The target is the polymerase beta nucleotidyltransferase domain-containing protein from Desulfobacteraceae bacterium IS3.

Target sequence: MEKNRISFLSIEYERKYLDMIRCMTLRIFQGHDCTIFLFGSRAEGKFQRGSDYDIGVSGLDEPTFFRLKARLSDEVEESLIPYKADVVNFDKVSEDFKNIALRNTVLWKRN

Starting minibinder: DDDFLDFLKRLQAEVEEVLRKTKDTSAETRRKKKALKKLQREVLAAMFGGNREEVHREVRRELQEPRQ

All structures and effects on binding described here are computed predictions, not laboratory measurements.

## Round 1

Is the interaction likely to be reinforced by the binder replacements p.Gln12Ala + p.Gln40Glu + p.Phe48Leu?

No, likely badly undermined, with no reliable binding mode. Binder Gln12 (helix 1) and Gln40 (helix 2) both hydrogen-bond to target Tyr17, while Phe48 only grazes the target. Disturbing those bonds may hurt, but no single replacement can be blamed.

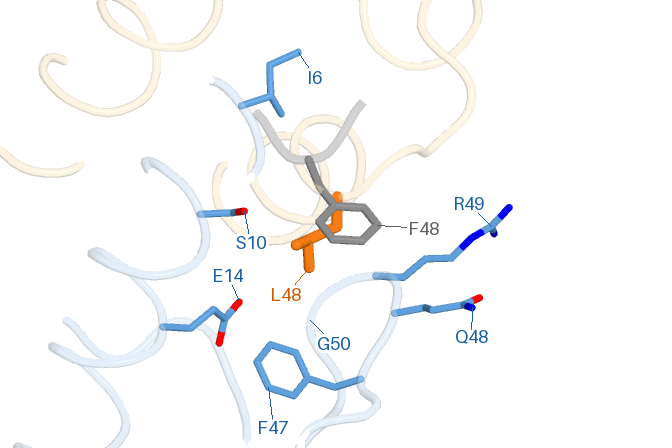
Binder p.Phe48Leu near target Ile6, Ser10 and Arg49, with the old side chain gray, the new one orange and target residues blue. Only one of the repeated predictions is pictured each time, with dashes for its possible hydrogen bonds; the text counts only contacts that most of the models share.

## Round 2

Is p.Val15Leu an upgrade?

Yes, a predicted upgrade, and it becomes the working design. In helix 1, valine makes no lasting contact, whereas the longer leucine reaches target Leu80. This hydrophobic pairing plausibly explains the gain, although the binder also shifts and its Gln12 loses target Tyr13 and Tyr17.

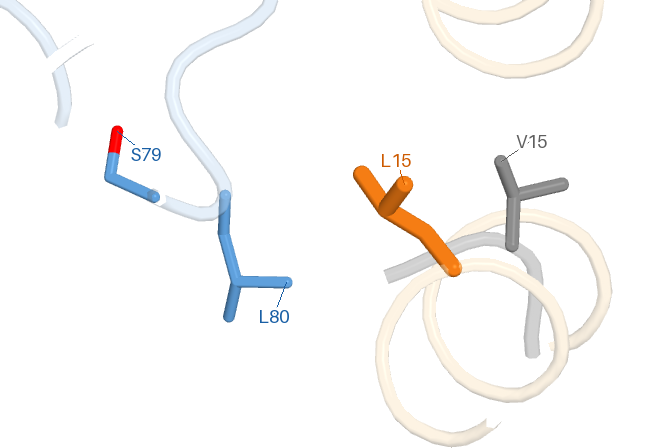
p.Val15Leu beside target Ser79 and Leu80, with the old binder overlaid on the new pose.

## Round 3

Is p.Leu15Gly expected to increase affinity?

No; a large decrease is expected, and the placement becomes uncertain. Glycine gives up the packing against target Leu80. Since valine was tolerated without that contact, glycine probably also destabilizes helix 1.

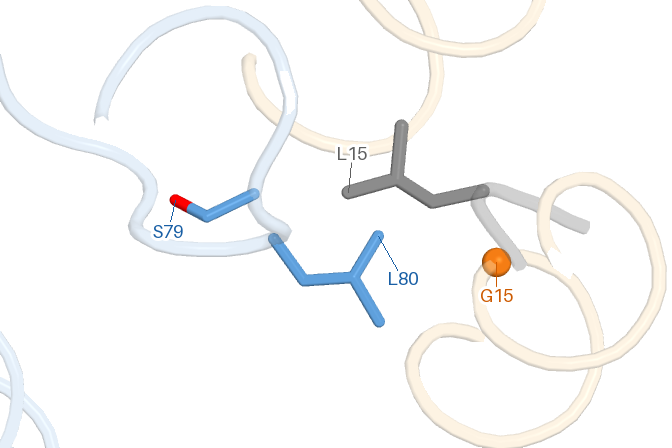
p.Leu15Gly beside target Ser79 and Leu80.

## Round 4

Rank p.Ala45Gln against the working design: which binds more strongly?

Neither; they look equivalent in the model, so alanine stays. It has no persistent contact here in helix 2, and glutamine merely brushes target Arg49. The binder shifts, trading contacts elsewhere without apparent benefit.

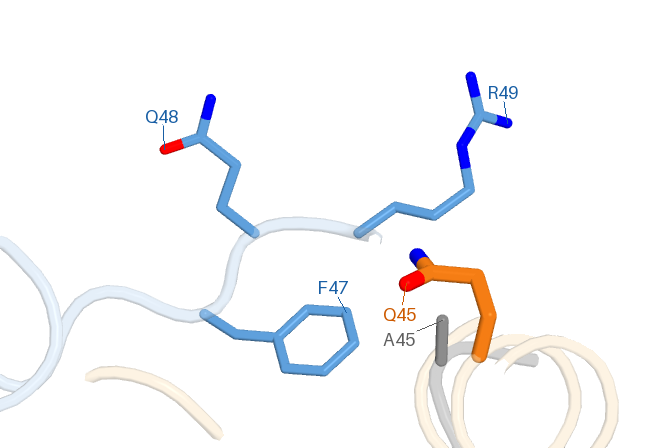
p.Ala45Gln near target Phe47, Gln48 and Arg49.

## Round 5

Can p.Lys37Ala be regarded as beneficial for engaging the target?

No, it is predicted to be highly detrimental. From helix 2, Lys37 hydrogen-bonds to the backbone of target Val76, Glu77, Ser79 and Ile81 and lies against Ile81 and Pro82. Alanine retains only the Pro82 contact. Lysine's charged tip appears to anchor the binder among backbone carbonyls where a target helix ends.

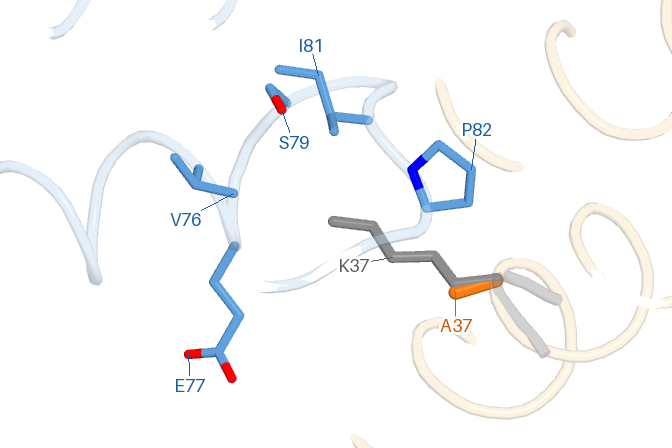
p.Lys37Ala with target Val76, Glu77, Ser79, Ile81 and Pro82.

## Round 6

Is the interaction likely to be reinforced by p.Asp1Asn + p.Lys37Glu + p.Leu44Lys + p.Phe48Leu?

No, likely severely undermined, leaving no credible pose. Glutamate at binder position 37 cannot donate lysine's hydrogen bonds, and position 44 becomes charged where leucine rested on target Ser10 and Tyr13. Either could hurt, though their effects cannot be separated from the other two replacements.

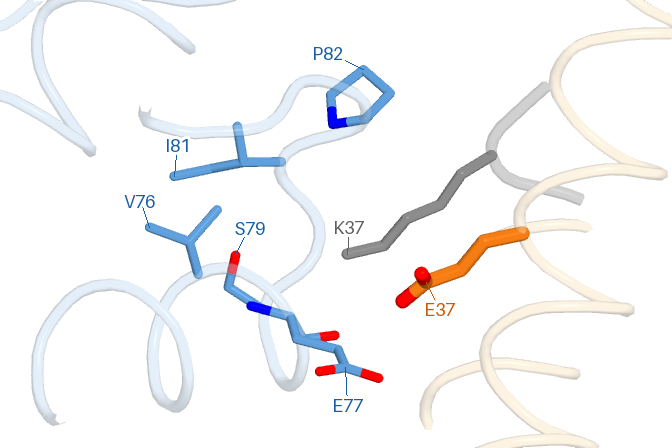
p.Lys37Glu, overlaid on the earlier pose, near target Val76, Glu77, Ser79 and Ile81.

## Round 7

Is p.Gln12Ser + p.Leu19Val + p.Lys37Arg + p.Arg52Glu an upgrade?

No, a steep predicted downgrade, with no dependable docking. Arginine keeps the charge at binder position 37, but its broad tip may not fit lysine's site. The shorter residues at 12 and 19 could also lose their hold on target Glu78, Ser79 and Leu80, so the cause remains open.

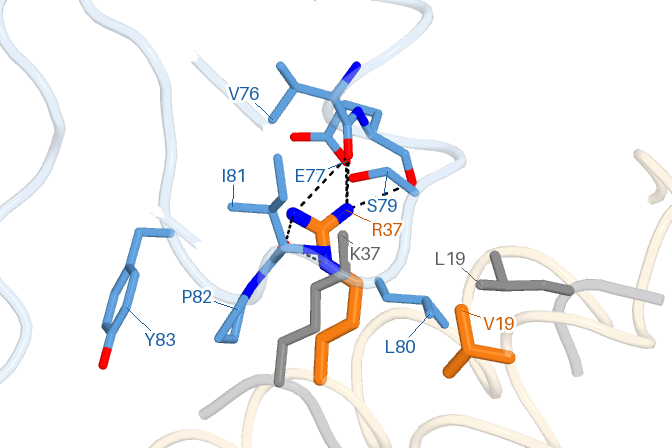
p.Lys37Arg and p.Leu19Val with the target stretch from Val76 to Tyr83.

## Round 8

Is p.Leu8Tyr + p.Lys33Arg + p.Gln40Ile expected to increase affinity?

Yes, an increase is expected, and all three enter the working design. In helix 1, Tyr8 keeps leucine's packing on target Tyr13, while its hydroxyl allows a new hydrogen bond to target Tyr17. In helix 2, Arg33 moves the salt bridge from target Glu78 to Glu77 and also bonds to that residue's backbone. Binder Ile40 offers target Pro82 a more hydrophobic partner than glutamine. The credit belongs to the set.

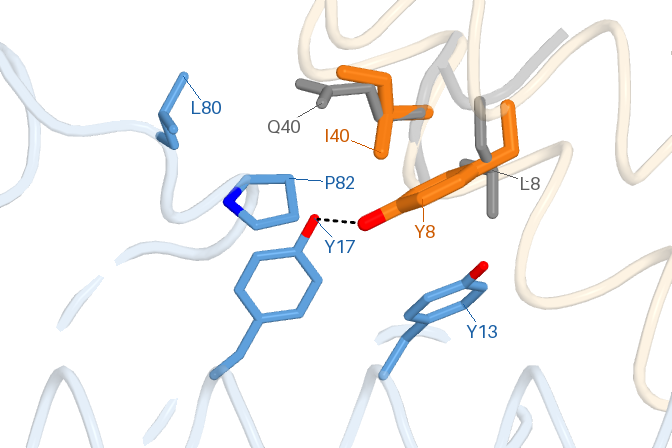
p.Gln40Ile and p.Leu8Tyr with target Tyr13, Tyr17, Leu80 and Pro82.

## Round 9

Rank p.Asp1Ser against the working design: which binds more strongly?

Neither; their predicted binding is similar, and aspartate remains. It only skims target Glu2 and Ile6, whereas serine hydrogen-bonds to Glu2. A bond from an exposed, probably mobile terminus may be worth little.

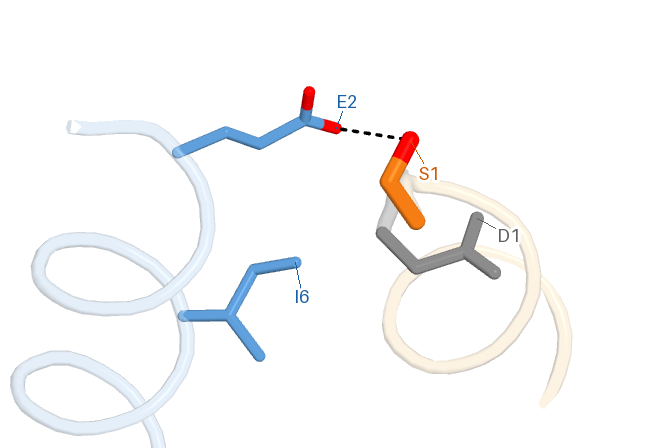
p.Asp1Ser near target Glu2 and Ile6.

## Round 10

Can p.Gln12Glu + p.Glu17Arg + p.Thr25Lys be regarded as beneficial?

No, it is predicted to be inconsequential and is not kept. Binder Glu12 preserves the hydrogen bond to target Tyr17 and adds a salt bridge to target Lys16. Binder positions 17 and 25 have no regular target contact before or after.

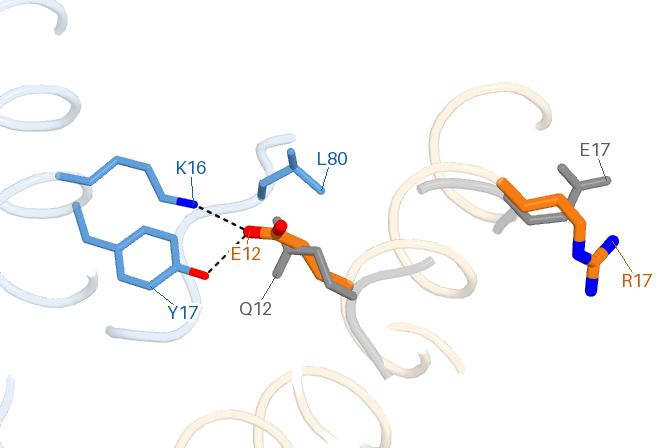
p.Gln12Glu and p.Glu17Arg, with target Lys16, Tyr17 and Leu80.

## Round 11

Is the interaction likely to be reinforced by p.Leu5Val?

No, likely left as is, so leucine stays. Early in helix 1, it packs against target Leu9 and Tyr13, which the shorter valine only just reaches. Binder Met47 gains contact with target Leu9, perhaps compensating.

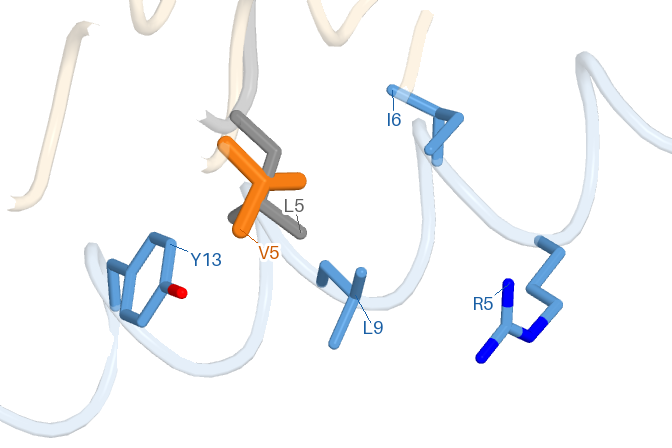
p.Leu5Val near target Ile6, Leu9 and Tyr13.

## Round 12

Is p.Gln12Glu alone an upgrade?

No, more of a predicted sidegrade, and it is set aside. Glutamate again keeps the bond to target Tyr17, pairs with target Lys16 and touches target Leu80, while binder Glu16 loses Leu80. That exchange, or the cost of stripping water from the charges, may cancel the salt bridge's value.

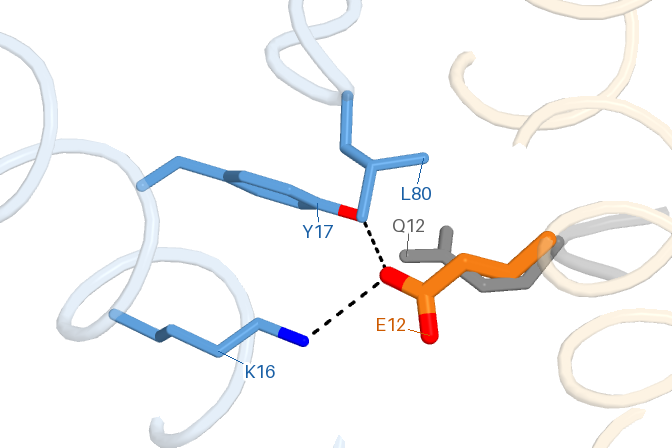
p.Gln12Glu with target Lys16, Tyr17 and Leu80.

## Round 13

Is p.Glu16Leu + p.Arg33Met + p.Lys37Gln expected to increase affinity?

No; a sharp decrease is expected, and no convincing complex emerges. Methionine cannot reproduce binder Arg33's salt bridge to target Glu77, and neutral glutamine is unlikely to match Lys37's backbone bonds. These losses could mask whatever binder Leu16 does beside target Leu80.

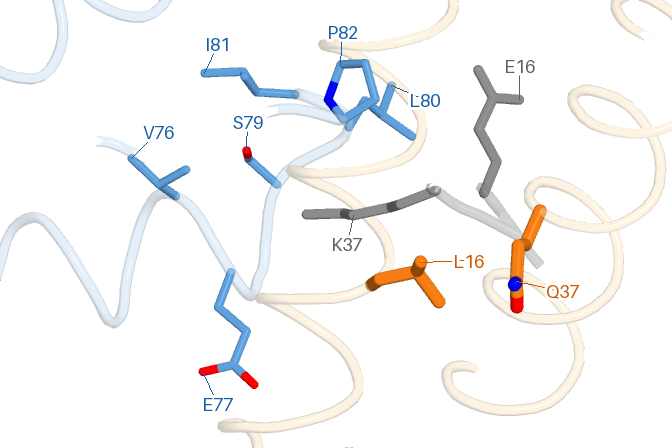
p.Lys37Gln and p.Glu16Leu, overlaid on the earlier pose, near target Val76, Glu77, Leu80 and Ile81.

## Round 14

Rank p.Lys37Tyr + p.Arg41Pro + p.Met47His against the working design: which binds more strongly?

The working design, by a wide predicted margin; the variant has no trustworthy placement. Besides losing Lys37, the binder gives up Arg41's hydrogen bond to the backbone of target Pro82, and proline may kink helix 2. Histidine also replaces a flexible methionine that spans target Ile6, Ser10 and Tyr13. Any of these could contribute.

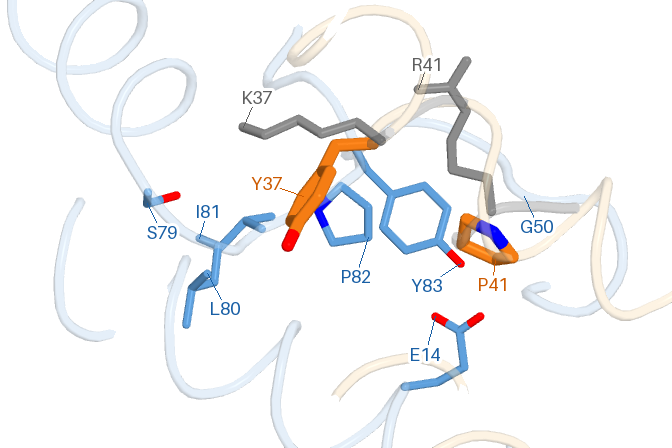
p.Lys37Tyr and p.Arg41Pro, overlaid on the earlier pose, near target Ile81, Pro82 and Tyr83.

## Round 15

Can p.Asp2Phe + p.Phe4Ile + p.Leu5Val + p.Phe48Ala be regarded as beneficial?

Yes, it is predicted to be beneficial and becomes the working design. Binder Phe2 makes no stable contact but removes a negative charge near target Glu2. Binder Ile4 reaches target Ile6, which phenylalanine did not, and Val5 sits against target Leu9. Binder Ala48 gives up packing on target Ile11, Phe47 and Gln48, so its contacts do not explain the gain. Since p.Leu5Val alone made little difference, the benefit probably involves the others, with charge relief and new packing as candidates.

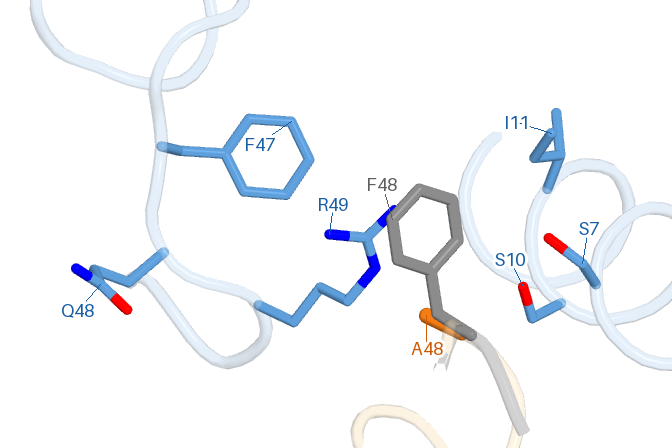
p.Phe48Ala near target Ser7, Ile11, Phe47 and Gln48.

## Round 16

Is the interaction likely to be reinforced by p.Lys37Asp + p.Arg41Met + p.Met47Gln?

No, likely greatly undermined, with the pose unresolved. Short, negative aspartate cannot supply binder Lys37's bonds, and methionine lacks Arg41's donors for target Pro82. Glutamine also brings polarity to the patch around target Ile6, Leu9 and Tyr13. Their individual shares are unknown.

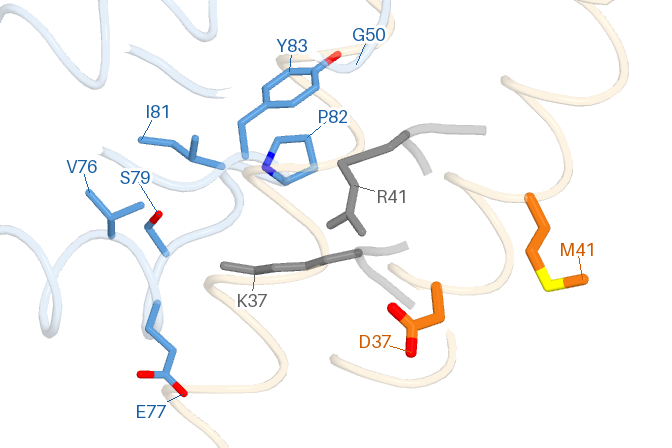
p.Arg41Met and p.Lys37Asp, overlaid on the earlier pose, near target Glu77, Ile81, Pro82 and Tyr83.

## What the target wants

The best design combines the replacements from rounds 2, 8 and 15 and is predicted to bind far better than the starting one.

Final sequence: DFDIVDFYKRLQAELEEVLRKTKDTSAETRRKRKALKKLIREVLAAMAGGNREEVHREVRRELQEPRQ

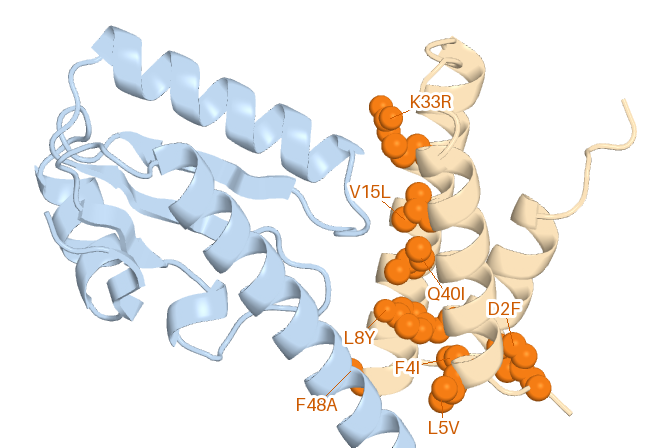
The final complex, with the target pale blue, the binder pale orange and side chains that differ from the start as orange spheres.

The predictions favor lysine at binder position 37, bonded to the backbone of target Val76, Glu77, Ser79 and Ile81. Every variant lacking it fares much worse, though only alanine is tried alone. Flanking it, binder Arg33 pairs with target Glu77, and Arg41 bonds to the backbone of target Pro82.

They also favor hydrophobic cover: binder Leu15 and Leu19 on target Leu80, binder Ile40 on target Pro82, and binder Ile4, Val5, Leu44 and Met47 across target Ile6, Leu9, Tyr13 and Tyr83. Of these, only Leu15 shows a predicted gain by itself. Target Tyr17 suits hydrogen-bonding partners at binder positions 8 and 12.

The models argue against replacing binder Lys37 or putting glycine at position 15, and they give little reward for extra polar contacts at binder positions 1, 12 and 45.